# Mutational analysis of a minibinder against YycN

Target, the putative N-acetyltransferase YycN from Gammaproteobacteria: MNFTIIPIREEYIDSYWQALDSVAREQKYLAFLKGPPLEMTRDFVKQNLKGNWPHLIALHEEEVIGWCDISSLDRPVFAHIGSLGIGVRAAFRGLGVGKALLAEALKQAREKGLTRIELTVREHNKTARALYQQFGFVVEGIHKNAVCIDGRYENHLSMALLYA

Starting minibinder, 78 residues: SRFSRMSRRELERLREQIFENLEWLGFDIEELKAMSRDELEELFGPDSVRRRFRGFPFAIAFFSEHFDDIIYFLLYAP

Predicted complex (target, then binder):
Amino acid sequence: MNFTIIPIREEYIDSYWQALDSVAREQKYLAFLKGPPLEMTRDFVKQNLKGNWPHLIALHEEEVIGWCDISSLDRPVFAHIGSLGIGVRAAFRGLGVGKALLAEALKQAREKGLTRIELTVREHNKTARALYQQFGFVVEGIHKNAVCIDGRYENHLSMALLYA
Amino acid sequence: SRFSRMSRRELERLREQIFENLEWLGFDIEELKAMSRDELEELFGPDSVRRRFRGFPFAIAFFSEHFDDIIYFLLYAP
């Protein structure tokens, strides 16, 4: 399995958007249950590029199969914090894509001078939680009933990685 | 004034995009149209958006880029 990790570029926004939507519609992993509209996704990418925030994609045969972004919380008191999002298309899971994306994004976050990287993850998502713990993320709390899907509540965990 | 420089087709496309984004975020367009400008600025101003949508960067990017568009189509669109 060959894939390449690169910073996102405008020509890949449509493929990135399709990957986002595909993972969101599984309704198992992300905090949203369908992908954002294409123009909202474009705005997000442009803001990350403008601010030089880490925003990586994994490419397989010119198709986006995964992403990892670390973005600003935009308030001065949070300037040291990055908020992490990550996903991998279902057909490409278990092949080291998420690990490669995360490793490069965290390297760039450290180079940018961030000292705290935070995320939320569905409590039941054991694979993602294990990956985050492997990279040194620590659980900081539980958000009970953080999402409601088809009338069923699910918890989120908040996790953070602190750089020394 | 920048809206007066846009064609009717361009305005319709932008309105559709703005309303689709707001609906995706869970807002009811008719409730928003009933709000005053002051209420919309309180709801969607940069400080409120950053507090309300912490950790949800798609929303922050949308409101940062399109605040004036949102106000125009909710309050002033023909």
């Amino acid at each position: 399995m060959n894939f390449t990790i690169i910073p996102i570029r405008e020509e890949y926004i449509d493929s990135y958007w399709q990957a986002l939507d595909s993972v969101a519609r599984e309704q198992k992993y992300l905090a949203f249950l369908k992908g954002p509209p294409l123009e909202m996704t474009r705005d997000f990418v442009k803001q990350n590029l403008k601010g030089n925030w880490p925003h990586l994609i994994a490419l397989h045969e010119e198709e986006v199969i995964g992403w990892c972004d670390i973005s600003s919380l935009d308030r001065p008191v949070f300037a040291h914090i990055g908020s992490l999002g990550i996903g991998v298309r279902a057909a490409f899971r278990g092949l080291g894509v998420g690990k490669a994306l995360l490793a490069e994004a965290l390297k760039q976050a450290r180079e940018k001078g961030l000292t705290r990287i935070e995320l939320t993850v569905r409590e039941h998502n054991k694979t993602a939680r294990a990956l985050y713990q492997q990279f040194g993320f620590v659980v900081e709390g539980i958000h009970k009933n953080a999402v409601c899907i088809d009338g069923r509540y699910e918890n989120h965990l908040s996790m953070a990685l602190l750089y020394a | 004034s920048r809206f007066s420089r846009m064609s009717r087709r361009e305005l319709e496309r932008l309105r559709e995009q703005i309303f689709e984004n707001l609906e995706w975020l869970g807002f009811d367009i008719e409730e928003l149209k009933a709000m005053s400008r002051d209420e919309l600025e309180e709801l969607f101003g940069p400080d409120s958006v950053r507090r309300r949508f912490r950790g949800f960067p798609f929303a922050i990017a949308f409101f940062s880029e399109h605040f004036d568009d949102i106000i125009y189509f909710l309050l002033y669109a023909p």

The site centers on a largely hydrophobic target surface, where a loop bearing Phe32, Pro36 and Pro37 leads into a helix bearing Met40 and Phe44. That helix also presents the polar Glu39, Asp43 and Gln47. A second target loop, including Leu73 to Arg75, and neighboring strands complete the site.

All structures and binding outcomes here are computational predictions, not assay results. Each mutant is made from and compared with the incumbent, the best design so far.

## 1. F58W

Binder Phe58, in helix 5, nestles among target Leu20, Phe32, Pro36, Met40, Thr41 and Phe44. With tryptophan in its place, the mutant underperforms in silico and is not kept. No reliable binding arrangement emerges, so its contacts are unknown. The indole may be too large for this pocket.

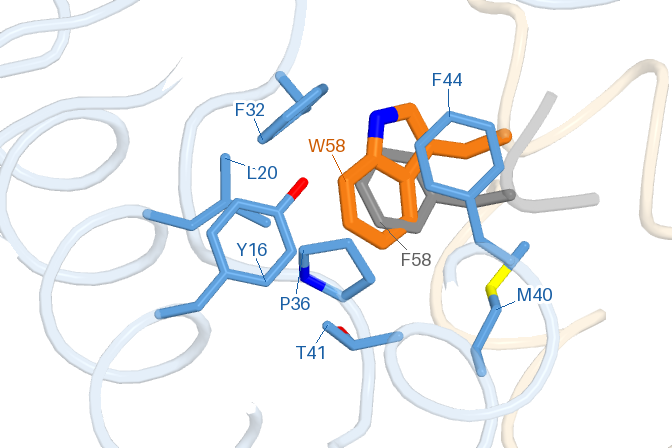
F58W among target residues including Leu20, Phe32, Met40 and Phe44, with the old side chain gray, the new one orange and the target's residues blue. Each close-up shows one of several predicted models, with close polar atoms joined by dashes; the text follows the consensus of the predictions, so the two can differ.

## 2. F58Y

Tyrosine adds a hydroxyl to the same binder ring, enclosed mostly by nonpolar target groups. The mutation is predicted to be damaging, and Phe58 stays. Tyr58 hydrogen-bonds to target Tyr16 but loses target Phe32, while binder Arg54 leaves target Leu73. The new bond apparently does not repay the cost of fitting a longer, more polar side chain.

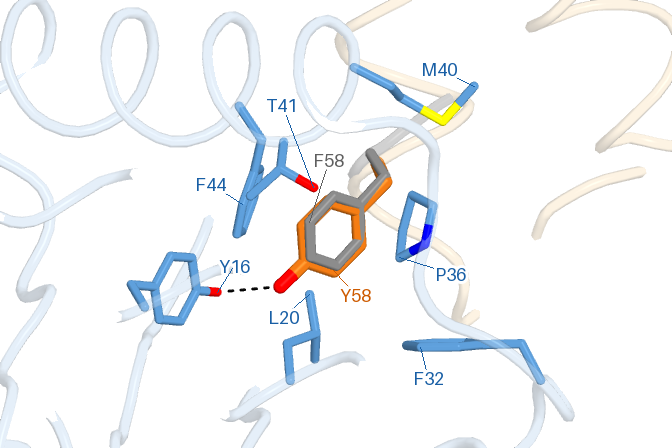
F58Y with target Tyr16, Leu20, Phe32, Pro36, Met40, Thr41 and Phe44.

## 3. E20N

In helix 1, binder Glu20 rests against target Pro37. The shorter, neutral asparagine is predicted to be tolerated, without displacing the incumbent. Asn20 only grazes the proline, and binder Phe56 gains contact with target Ala31. The charge at this position seems to contribute little.

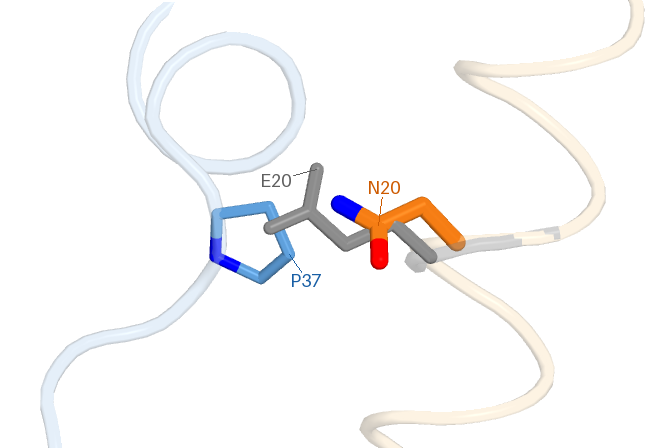
E20N beside target Pro37.

## 4. W24M

Methionine replaces binder Trp24 in helix 1. The tryptophan lies across target Phe32, Lys34 to Pro37 and Met40, hydrogen-bonding to the backbone of Lys34 and Gly35. In silico, this mutant underperforms by a wide margin and is discarded. It cannot be placed on the target with confidence. Methionine offers neither a broad, flat ring nor a side-chain hydrogen-bond donor, and either loss could matter.

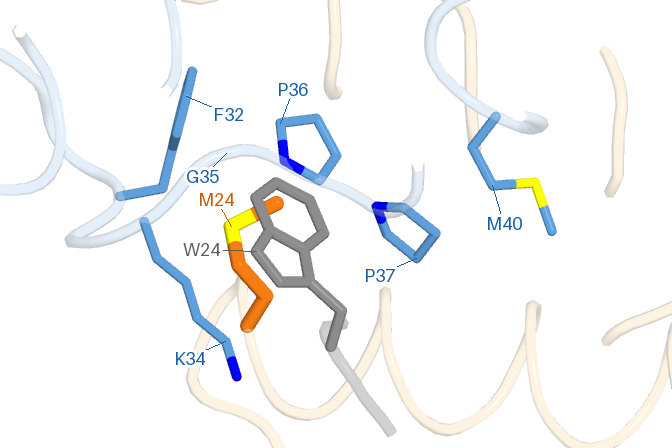
W24M with target Phe32, Lys34, Gly35, Pro36, Pro37 and Met40.

## 5. F58D

This mutation puts a small carboxylate where binder Phe58 meets target Leu20, Met40, Phe44 and their neighbors. It is predicted to be damaging and is dropped. The modelled complex is too uncertain to assign contacts, but burying a charge in a poorly filled hydrophobic pocket is a likely penalty.

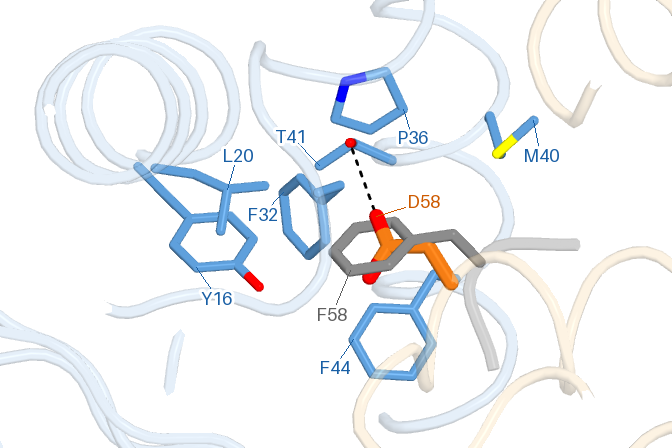
F58D amid target residues including Leu20, Pro36, Met40 and Phe44.

## 6. L25V

Binder Leu25, in helix 1, touches target Met40. Shortening it to valine makes little computed difference, so the incumbent stands. Val25 scarcely reaches Met40, binder Phe58 also loses that contact, and binder Arg54 approaches the like-charged target Arg116. The leucine's packing appears dispensable.

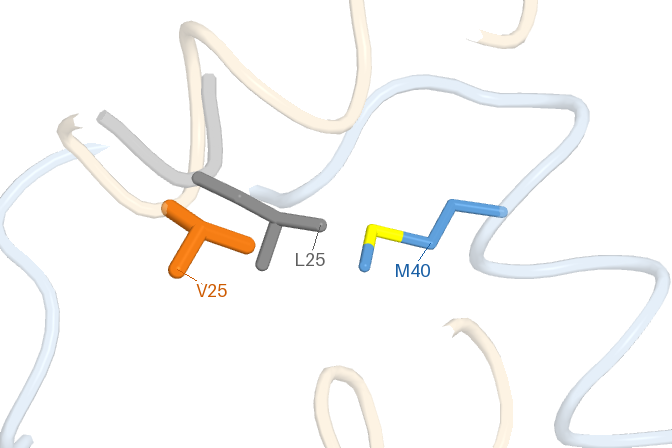
L25V next to target Met40.

## 7. E20D

Aspartate keeps the charge of binder Glu20 while shortening the side chain that meets target Pro37. The mutant is level with the incumbent in silico and is not adopted. Like asparagine, Asp20 only brushes the proline, again suggesting a peripheral contact.

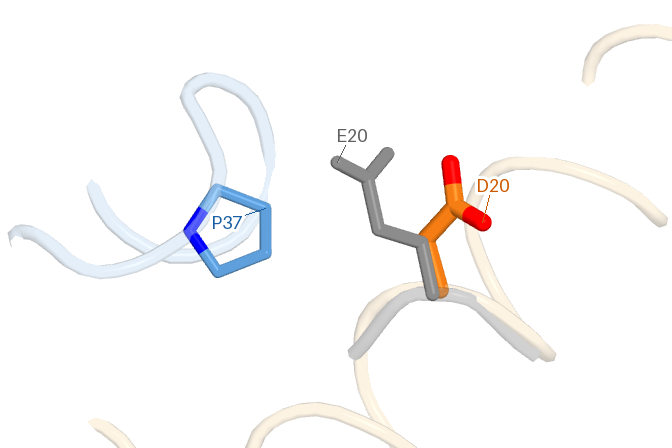
E20D beside target Pro37.

## 8. F62K

Binder Phe62, in helix 5, leans on target Met40. The lysine mutant underperforms in silico, and phenylalanine is retained. Lys62 still touches Met40 and adds a salt bridge to target Asp43. Contacts also rearrange elsewhere: binder Leu25 loses target Met40, and binder Arg50 shifts its packing from target Asp74 to Leu73 and Phe78. The ion pair is probably a poor exchange for aromatic cover over the methionine.

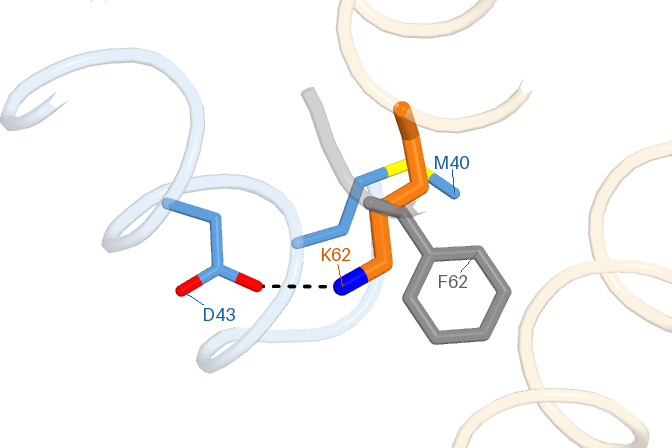
F62K with target Met40 and Asp43.

## 9. Q17L

Leucine replaces binder Gln17, which lies against target Glu39 from helix 1. The change is predicted to be damaging and is set aside. Leu17 meets the same glutamate, so the contacts alone do not explain the result. A nonpolar side chain may be a less suitable neighbor for the carboxylate.

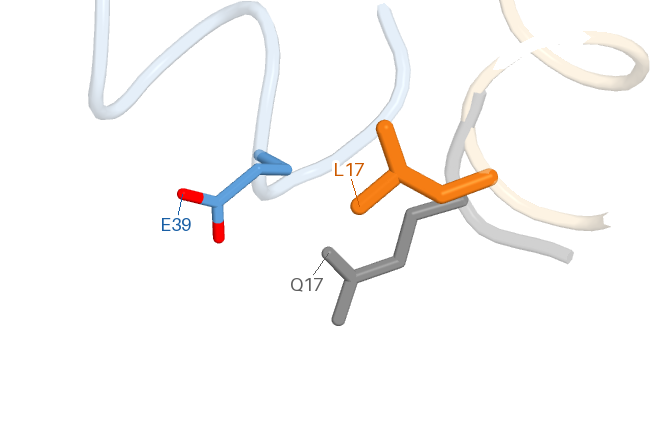
Q17L beside target Glu39.

## 10. E65R

Binder Glu65, in helix 5, makes only glancing contact with target Asp43, and arginine reverses its charge. This mutant greatly outperforms the starting design in silico and becomes the incumbent.

Arg65 lies against target Gln47 and hydrogen-bonds to target Asn48, and the binder shifts on the site. Binder Pro46 now meets target Arg75, and binder Arg50 trades packing against target Asp74 for Leu73 and Phe78. Binder Gln17 and Leu25 draw away from target Glu39 and Met40, respectively. The gain may reflect relief of repulsion near Asp43, arginine's long reach to polar partners, or the repositioning itself.

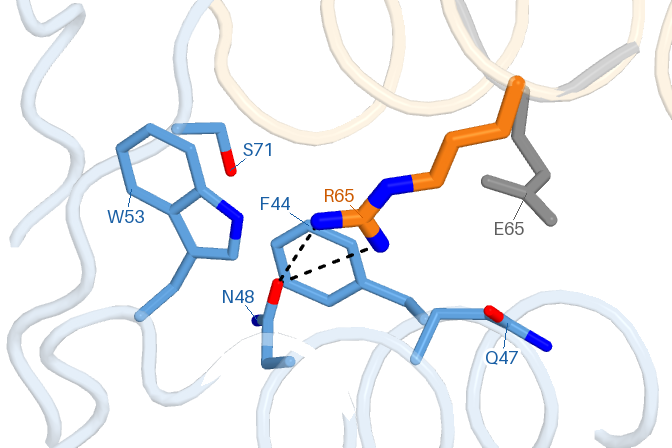
E65R, with the old binder overlaid on the new pose, near target Phe44, Gln47, Asn48, Trp53 and Ser71.

## 11. F58M

In the new incumbent, binder Phe58 contacts target Leu20, Pro36, Met40, Thr41 and Phe44. Substituting methionine is predicted to be advantageous, and the mutation is carried forward with E65R.

Met58 keeps these partners except Leu20, and binder Leu25 regains target Met40. Backbone hydrogen bonds from binder Gly55 and Phe56 to target Ser83 disappear, as does packing of binder Arg54 against target Glu118. A long, flexible, nonpolar chain plausibly adapts to the pocket better than a rigid ring, at least in the shifted arrangement.

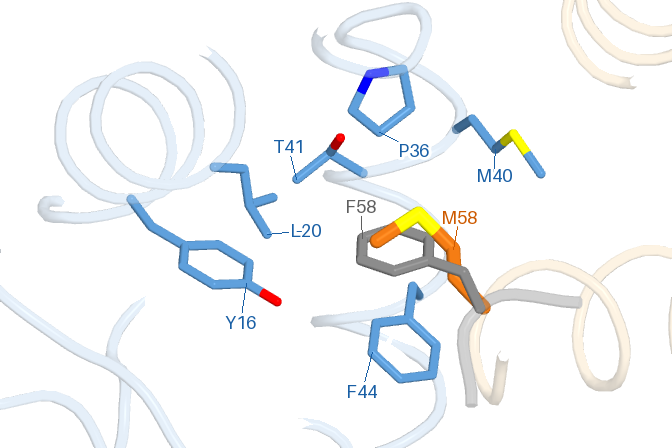
F58M with target Tyr16, Leu20, Pro36, Met40, Thr41 and Phe44.

## 12. Q17K

Binder Gln17, now at the edge of contact with target Glu39, becomes lysine. The mutation is predicted to be tolerated but is not kept. Lys17 forms a salt bridge with target Asp43, whose benefit may be offset by the cost of desolvating and ordering the charges.

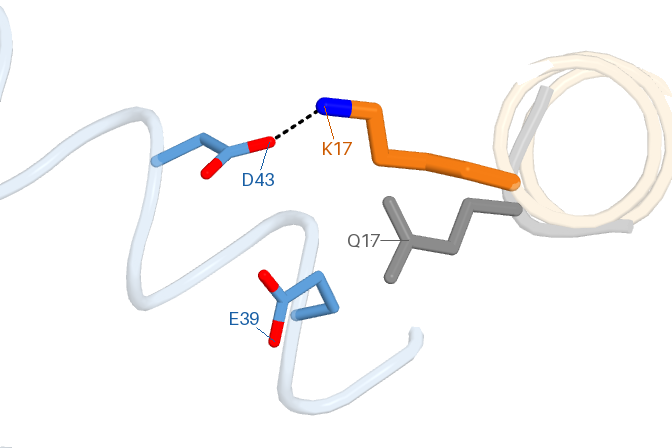
Q17K with target Glu39 and Asp43.

## 13. S48T

Threonine adds a methyl group to binder Ser48, a helix 4 residue with no persistent target contact. The computed outcome is essentially unchanged, and serine stays. Thr48 likewise finds no steady partner, consistent with a position outside the interface.

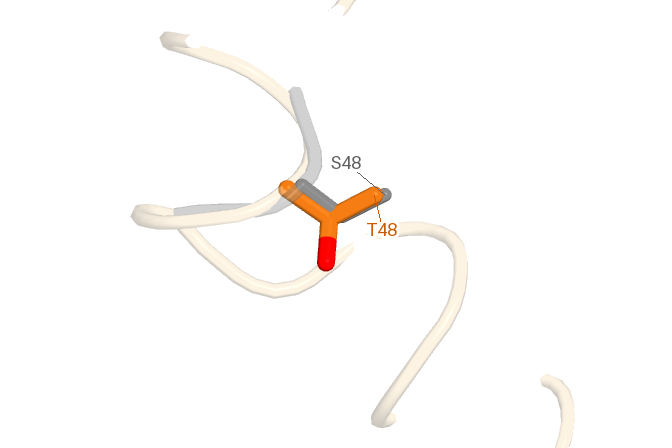
S48T, with no target residue close enough to be drawn.

## 14. G55T

Binder Gly55 sits in a loop that skims target Ser83, Leu84 and Thr120. With threonine here, the mutant underperforms in silico and is dropped. Thr55 packs against and hydrogen-bonds to Thr120, but binder Arg54 loses its backbone hydrogen bond to that residue, and binder Phe56 leaves target Ala31. A branched side chain may distort a loop shape that glycine permits.

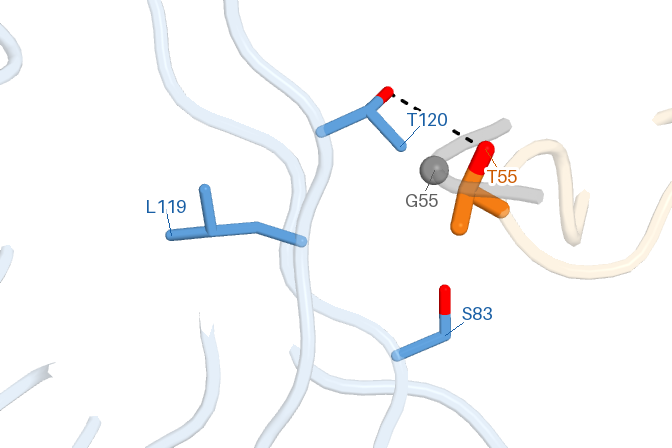
G55T with target Ser83, Leu119 and Thr120.

## 15. M58V

Valine replaces binder Met58, which reaches target Pro36, Met40, Thr41 and Phe44. The mutation is predicted to be severely damaging, so methionine remains. Val58 misses Thr41, binder Arg54 loses its backbone hydrogen bond to target Thr120, and binder Pro57 separates from target Leu84. Short, β-branched valine probably underfills the pocket and suits the helix less well.

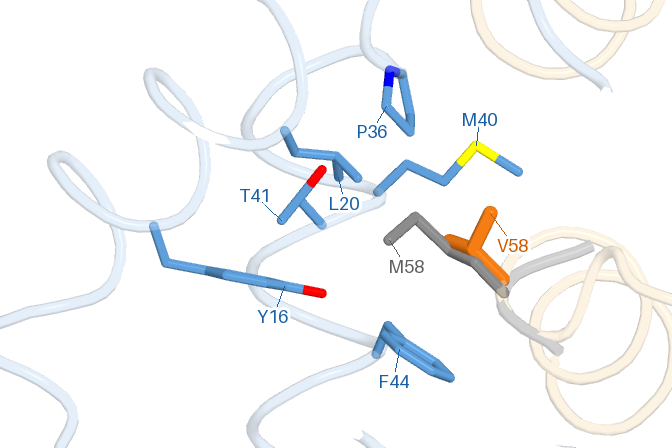
M58V among target residues including Pro36, Met40, Thr41 and Phe44.

## 16. A61F

Binder Ala61, in helix 5, touches target Phe44. Enlarging it to phenylalanine is neutral in silico, leaving the incumbent in place. Phe61 extends to target Asp43 and Gln47, but binder Arg65 loses Gln47 and binder Leu25 loses target Met40. The gains and losses appear to cancel.

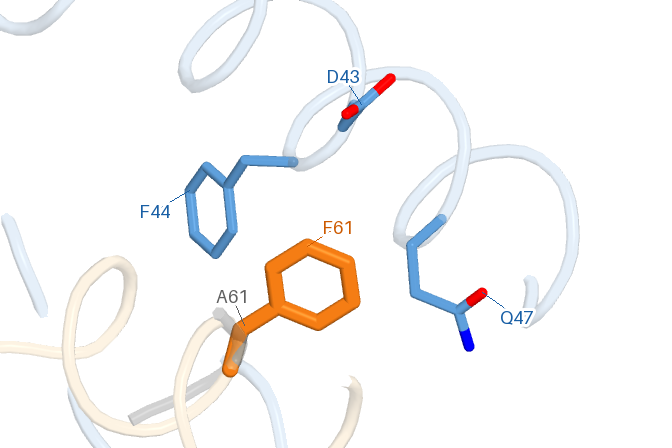
A61F with target Asp43, Phe44 and Gln47.

## Final design and target preferences

The best design carries E65R and F58M and far outperforms the start in silico.

Final sequence: SRFSRMSRRELERLREQIFENLEWLGFDIEELKAMSRDELEELFGPDSVRRRFRGFPMAIAFFSRHFDDIIYFLLYAP

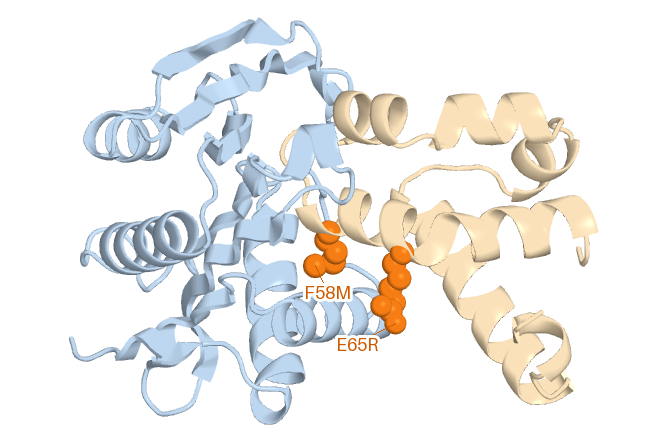
The final complex, with the target pale blue, the binder pale orange and the side chains changed by E65R and F58M as orange spheres.

The predictions favor hydrophobic cover over target Pro36, Met40 and Phe44. At binder position 58, they prefer a long, pliable, nonpolar side chain: methionine surpasses phenylalanine once Arg65 is present. They also favor Trp24 for packing and hydrogen bonding along the target loop, Phe62 over lysine against target Met40, and Arg65 over glutamate near target Gln47.

In the confidently modelled final interface, binder Phe56 and Pro57 add packing, while binder Asp47 and Arg50 pair with target Arg75 and Glu118, respectively. These binder positions remain untested. Binder positions 20, 25, 48 and 61 tolerate the substitutions tried, without gain.

The predictions disfavor oversized, polar or short branched residues at binder position 58, threonine in place of Gly55, and leucine at position 17, where glutamine and lysine do about equally well. An added hydrogen bond or salt bridge is not enough by itself to improve predicted binding, particularly when existing packing is disturbed.